# Redesigning a minibinder for SL1

The target is the SL1 protein of *Lutzomyia longipalpis*: MNHLCFIIIALFFLVQQSLAEHPEEKCIRELARTDENCILHCTYSYYGFVDKNFRIAKKHVQKFKKILVTFDAVPKKEKKKLLEHIEACADSANADQPQTKDEKCTKINKYYRCVVDGKILPWNSYADAIIKFDKTLNV

The starting binder has 88 residues: ALREIIRAIRSMKSPDERAAVARTVARVVDEILDEEDDDDDEDDEERRLIRAIRKIVRIAERTDDPDLIAYALDLLARFLERLEERRR

Predicted structure:
């Protein structure tokens, strides 16, 4: 009896470990060996910042801005400037016509660099907001 | 030691500065983790975070793509922060 309880508890912990995996951990685990260039697209798809077809629609831009504002990456008075900045980056990325999966993933990496490389959105403010957002995800 | 690495990464304001030092930072992190890996008190989530960090280190060491390097260093800083929070 006590041995069976021990086994069941151990199996439960193994399942819990798998179920607690946040999107970035999952994307790294799945892609780091063979498709590391695509980890960002994988993560941003889970966050709703891009779609699975490597497109960045208005709803994805709005979600990205909303999360960054909600978690205080920019002052509230800068919300419009942030939206315009992300829109400009999305327009630039969407202008590409990548042919291969690797080129499509590179497009999303450049989108990230455009959004985060701007004076509107400093890296530390972005990083802090993403950490807070990721903690809210039910995994 | 990892806290000093986190502070160093966060002190870099320019993406170009981050990309330029990313491999060195990744190598130092890998060495620190190797030294700490003798501790048998790690829980399962801590082990999972360390495995992810080692994968991020390999990405930063392998690629020549500056956009991916910048993202890898961003990941590294955020995952190190999570690891250090867990260890408190």
């Amino acid at each position: 009896m006590n041995h069976l309880c021990f086994i069941i508890i151990a199996l439960f912990f193994l399942v819990q470990q798998s179920l607690a995996e946040h999107p970035e951990e999952k994307c790294i685990r799945e892609l780091a060996r063979t498709d590391e260039n695509c980890i960002l697209h994988c993560t941003y798809s889970y966050y709703g910042f891009v779609d699975k077809n490597f497109r960045i629609a208005k709803k994805h831009v709005q979600k990205f801005k909303k999360i960054l504002v909600t978690f205080d990456a920019v002052p509230k008075k800068e919300k419009k400037k942030l939206l315009e900045h992300i829109e400009a980056c999305a327009d630039s990325a969407n202008a590409d016509q990548p042919q291969t999966k690797d080129e499509k993933c590179t497009k999303i990496n450049k989108y990230y660099r455009c959004v985060v490389d701007g004076k509107i959105l400093p890296w530390n403010s972005y990083a802090d907001a993403i950490i807070k957002f990721d903690k809210t995800l039910n995994v | 030691a990892l806290r000093e690495i986190i502070r160093a990464i966060r002190s870099m304001k320019s993406p170009d500065e981050r990309a330029a030092v990313a491999r060195t930072v990744a190598r130092v992190v890998d060495e620190i983790l190797d030294e700490e890996d003798d501790d048998d008190d790690e829980d399962d989530e801590e082990r999972r975070l360390i495995r992810a960090i080692r994968k991020i280190v390999r990405i930063a060491e392998r690629t020549d793509d500056p956009d991916l390097i910048a993202y890898a260093l961003d990941l590294l800083a955020r995952f190190l922060e999570r690891l250090e929070e867990r260890r408190r």

The site is mostly helical. The target offers nonpolar and aromatic side chains (I28, I39, L40, Y112, W123, I131) among charged ones (E24, E25, R113, D134). Binder helix 4 makes most of the contacts, helped by helices 1 to 3.

All structures and outcomes here are computed, and none comes from an assay. Each mutant is built from, and compared with, the best design so far, called the incumbent.

## 1. I9W, A70Y, F79S

True or false: I9W, A70Y and F79S together cost some binding. True, the predicted loss is large.

Binder W9 still meets target W123, and the bulkier Y70 adds target Y112 and W123. S79, however, gives up the phenyl ring's contacts with target E24, E25 and I28. Lost packing or crowding could be responsible, and the starting design stays.

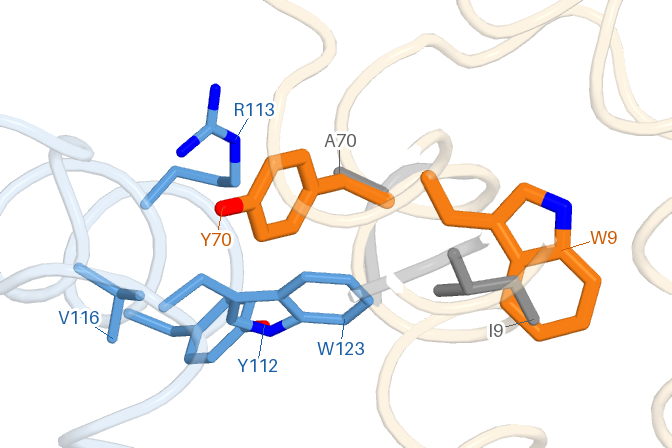
A70Y and I9W by target Y112, R113 and W123, with old side chains gray, new ones orange and target residues blue. The close-ups each come from a single predicted structure, whose polar contacts are dashed; a bond that most other predictions lack is treated as absent in the text.

## 2. I9M, R10M, A77H

Do I9M, R10M and A77H do anything to binding at all? Not really, they are predicted to be neutral.

In helix 1, M9 only grazes target W123, while M10 reaches it but forfeits arginine's salt bridge to target D128. H77 touches the same tryptophan as alanine did. The bridge may be dispensable or offset by new packing. None of these swaps is kept.

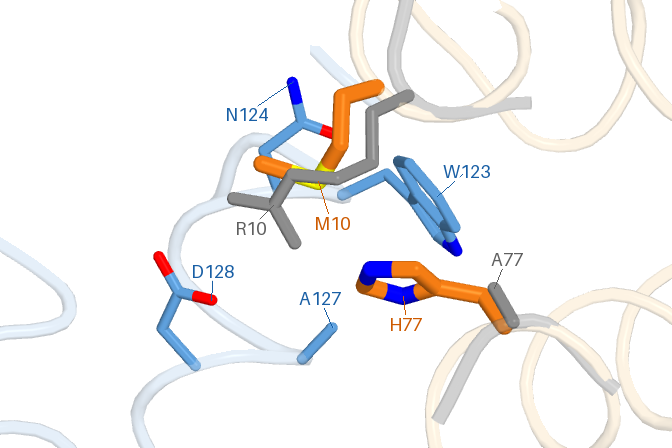
R10M and A77H near target W123, N124 and D128.

## 3. L75F

True or false: compared with the incumbent, L75F changes binding very little. False, predicted binding deteriorates.

This helix 4 leucine rests against target E24 and I28. Phenylalanine keeps both and adds target I39, yet is rejected. The contacts do not explain why, though a rigid ring may fit this space less well.

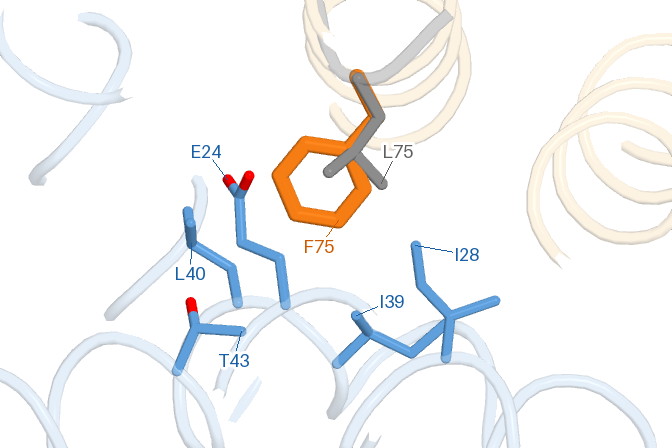
L75F among target E24, I28 and I39.

## 4. L68M

True or false: L68M sacrifices some binding. False, the model has binding retained.

Early in helix 4, leucine lies against target E36 and N37, whereas methionine merely brushes them and target N109. Close packing here seems to matter little, and the incumbent stays.

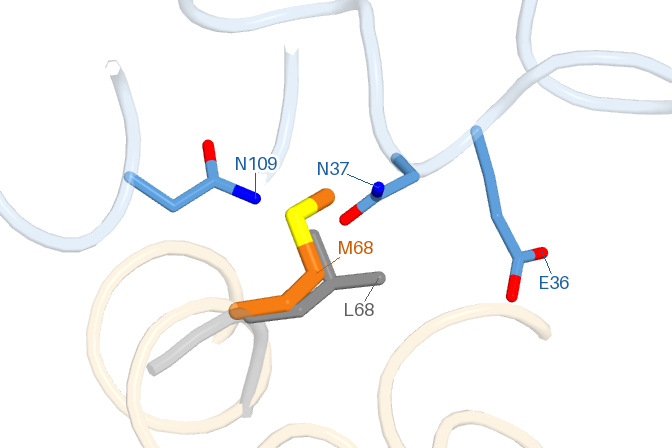
L68M beside target E36, N37 and N109.

## 5. I9L, D65S, Y71L

Do I9L, D65S and Y71L affect binding? Hardly, according to the prediction.

Binder L9 keeps target W123, and the loop swap D65S sheds only faint contacts. L71 loses target Y112 but holds target I39 and L40, suggesting that a nonpolar side chain can do much of the tyrosine's job. The swaps are not carried forward.

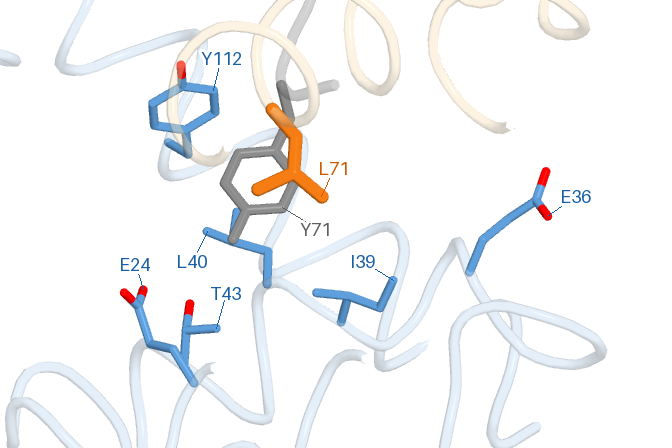
Y71L with target I39, L40 and Y112.

## 6. D44Q, K55R, E81T

True or false: D44Q, K55R and E81T leave binding much as it is. False, predicted binding improves, and this mutant becomes the incumbent.

In helix 3, R55 adds target R29 to lysine's contacts with target I28 and A32, while Q44 has no lasting partner. In helix 4, T81 meets target I131, where glutamate had no stable contact. Extra packing may help, as may shedding negative charge near a site rich in acids, but no single swap can take the credit.

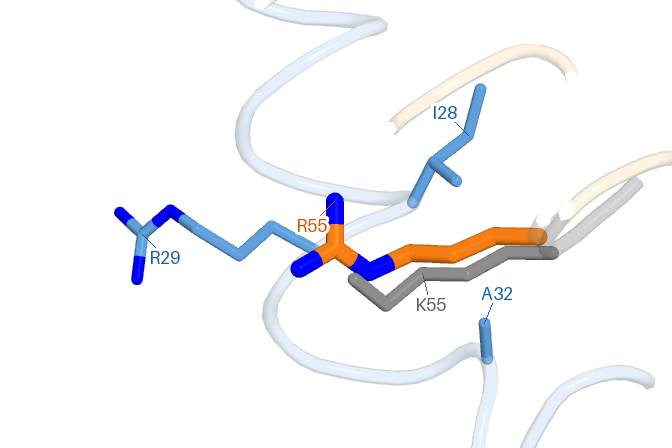
K55R alongside target I28, R29 and A32.

## 7. D74Q

True or false: D74Q costs the binder some of its hold. False, it is predicted to gain binding, and Q74 joins the incumbent.

Midway along helix 4, aspartate hydrogen-bonds to target Y112. Glutamine trades that bond for packing against target Y112, W123, Y126 and A127. A longer, uncharged side chain probably suits this aromatic patch, since burying a charge is costly.

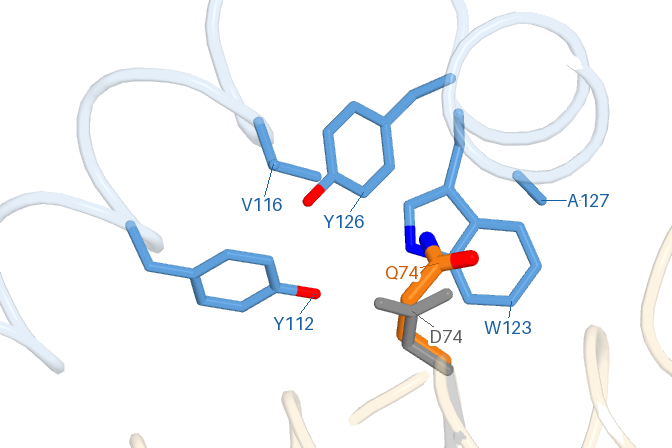
D74Q amid target Y112, W123, Y126 and A127.

## 8. M12A, Q44D, L75Q

Do M12A, Q44D and L75Q make any difference? Yes, they sharply weaken predicted binding and are dropped.

Binder loop residue A12 just grazes target W123, and D44 makes no lasting contact. Q75 hydrogen-bonds to target E24 but loses target I28, while binder Y71 loses its hydrogen bond to target E24 and its contact with target I39. Polarity at position 75 is a plausible culprit, though it is not tested alone.

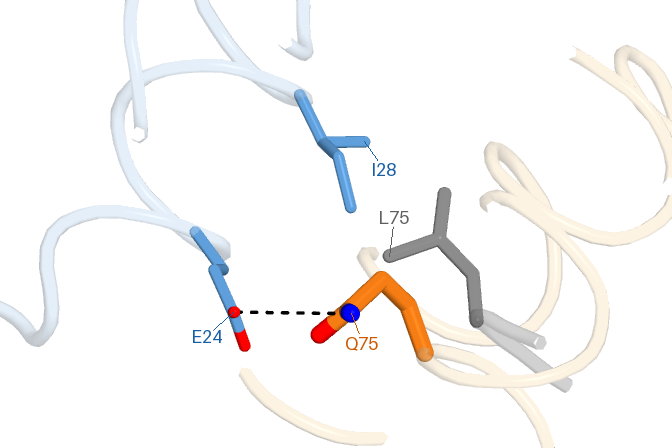
L75Q next to target E24 and I28.

## 9. Y71K

True or false: Y71K barely alters binding. False, predicted binding deteriorates severely.

The binder's tyrosine, which stays, hydrogen-bonds to target E24 and nestles against target I39, L40 and Y112. The lysine mutant cannot be placed reliably on the target, so its contacts are unknown. Since leucine is tolerated in mutant 5, charge in a nonpolar patch is a likelier problem than the missing ring.

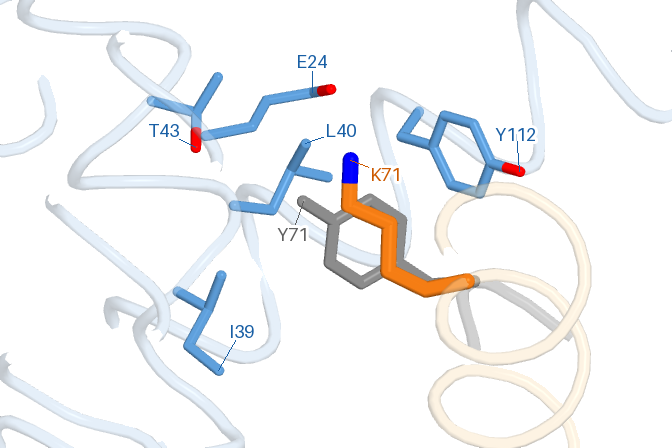
Y71K with target E24, I39, L40 and Y112.

## 10. D67L

True or false: D67L gives up some binding. True, and the computed loss is large.

Near the start of helix 4, aspartate forms a salt bridge with target R113. Leucine touches target N109, K110 and R113 but cannot pair with a charge, and binder P66 and A70 also lose their hold on that arginine. This basic patch appears to need an acidic partner, and D67 remains.

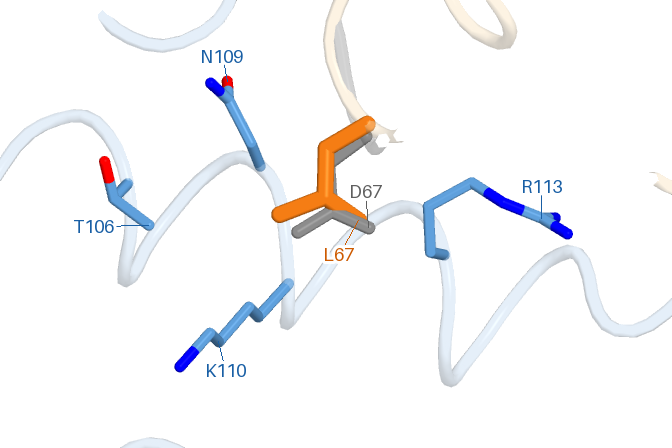
D67L facing target N109, K110 and R113.

## 11. I56L, L75M, F79Q

Do I56L, L75M and F79Q shift binding at all? Yes, modelled binding is far weaker, so they are discarded.

Binder L56 keeps target I28, while M75 exchanges it for target I39. Q79 still touches target I28 and hydrogen-bonds to target E24, but loses target E25. Thinner nonpolar cover around target I28 may be the cause, although binder R10 also loses target N124.

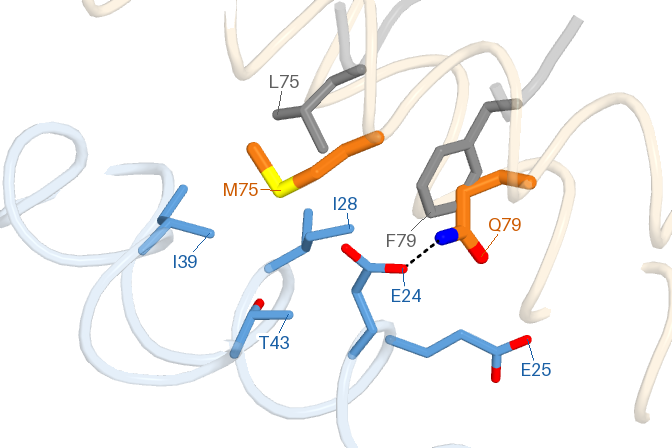
F79Q and L75M near target E24, E25, I28 and I39.

## 12. P15V

True or false: P15V has little effect on binding. False, binding is predicted to decline.

In helix 2, the incumbent's proline sits against target D117, whereas valine meets target R113 instead. Proline's constrained backbone may help position this end of the helix, and it is kept.

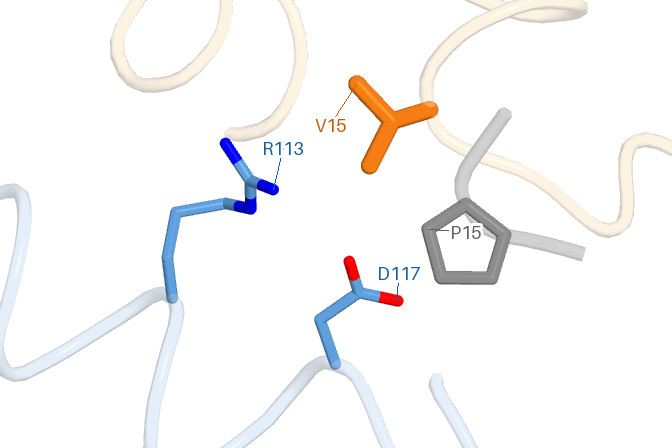
P15V by target R113 and D117.

## 13. Q44A, L75F, E85Y

True or false: Q44A, L75F and E85Y take away some binding. True, the predicted drop is steep, and the incumbent stands.

Binder position 44 still has no steady partner. F75 keeps leucine's contacts, but neighbouring F79 loses target I28. Late in helix 4, Y85 forfeits the salt bridge to target K135. L75F is harmful alone in mutant 3, and the missing bridge may add to the damage.

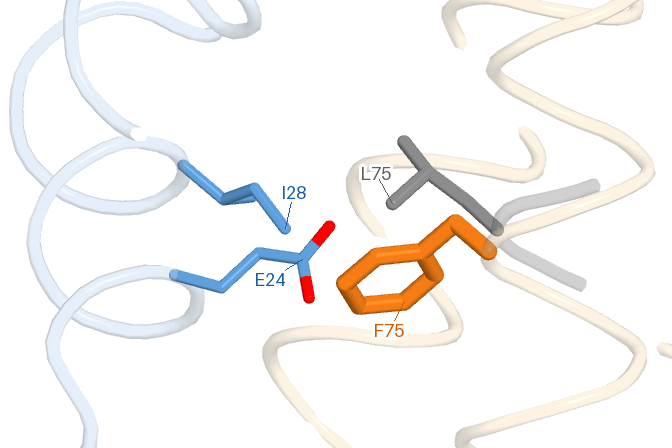
L75F beside target E24 and I28.

## 14. F79L

Does F79L do anything to binding? Yes, it weakens predicted binding and is set aside.

Phenylalanine spans target E24, E25 and I28, while leucine only skims the last. Being nonpolar is apparently not enough here. The ring's breadth seems to matter, consistent with the losses in the mutants carrying S79 and Q79.

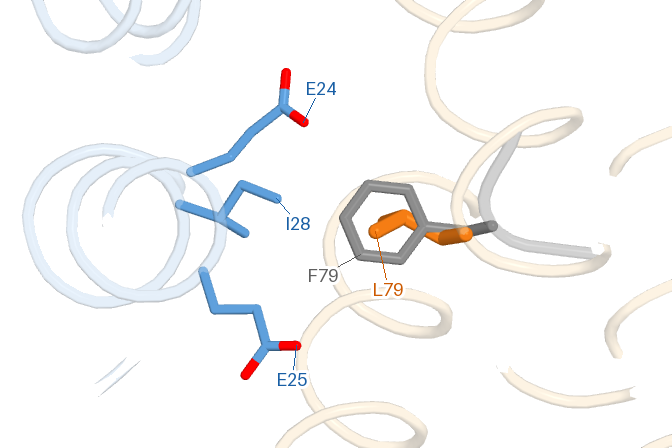
F79L opposite target E24, E25 and I28.

## 15. R18L

True or false: R18L leaves binding close to the incumbent's. False, computed binding falls a long way, so R18 stays.

Both side chains reach target W123 from helix 2, so that contact alone does not explain the result. Elsewhere, binder P15 loses target D117, and binder T81 and R82 lose target I131, hinting at a wider shift in how the binder sits.

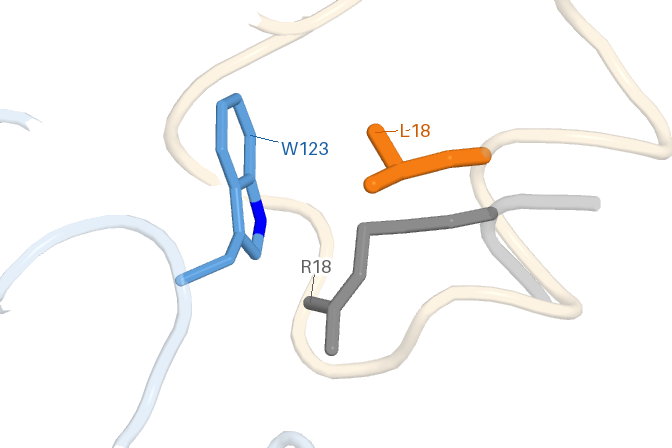
R18L next to target W123.

## 16. I9V

True or false: I9V costs some binding. False, binding is expected to hold.

Valine is one carbon smaller but still rests against target W123. Together with the neutral mutants carrying M9 and L9, this suggests some freedom among medium-sized nonpolar residues here. The incumbent keeps I9.

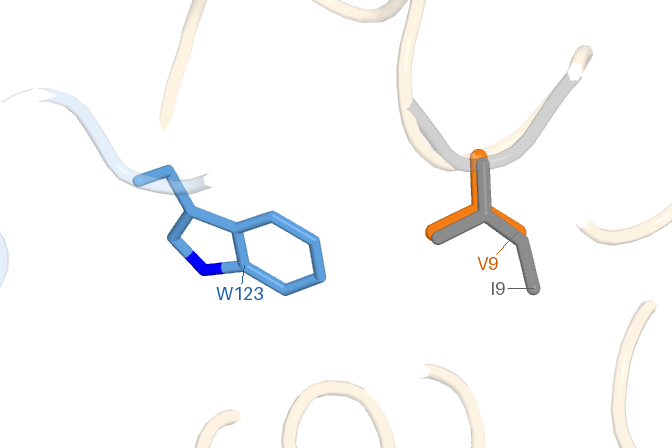
I9V beside target W123.

## What SL1 wants from a binder

The best design is mutant 7, which carries D44Q, K55R, D74Q and E81T and has a confidently modelled interface. It is predicted to bind far better than the starting design: ALREIIRAIRSMKSPDERAAVARTVARVVDEILDEEDDDDDEDQEERRLIRAIRRIVRIAERTDDPDLIAYALQLLARFLTRLEERRR

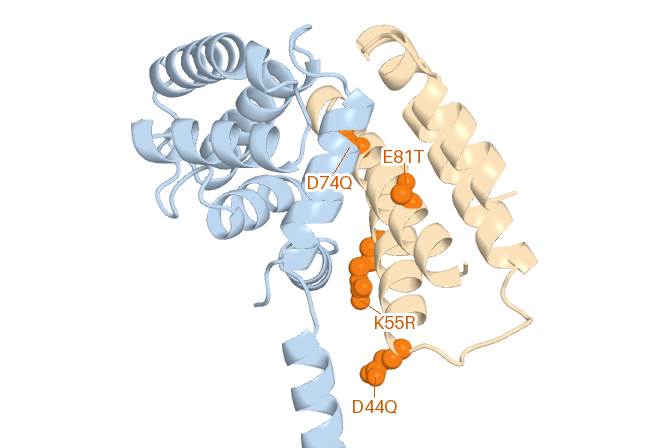
The final complex, with the target pale blue, the binder pale orange and side chains that differ from the start as orange spheres.

The predictions favor an interface carried by binder helix 4: acidic D67 for target R113, tyrosine or possibly leucine at 71 for target I39 and L40, and uncharged Q74 in the aromatic patch. Around target I28, they favor leucine at 75 and a broad ring at 79. Binder R78, R82 and E85 supply salt bridges, though none is tested alone.

They also favor keeping binder P15 and R18, and adopting Q44, R55 and T81 as a set, while positions 9 and 68 accept modest nonpolar changes. They argue against lysine at 71, leucine at 67, phenylalanine or probably a polar residue at 75, and smaller side chains at 79.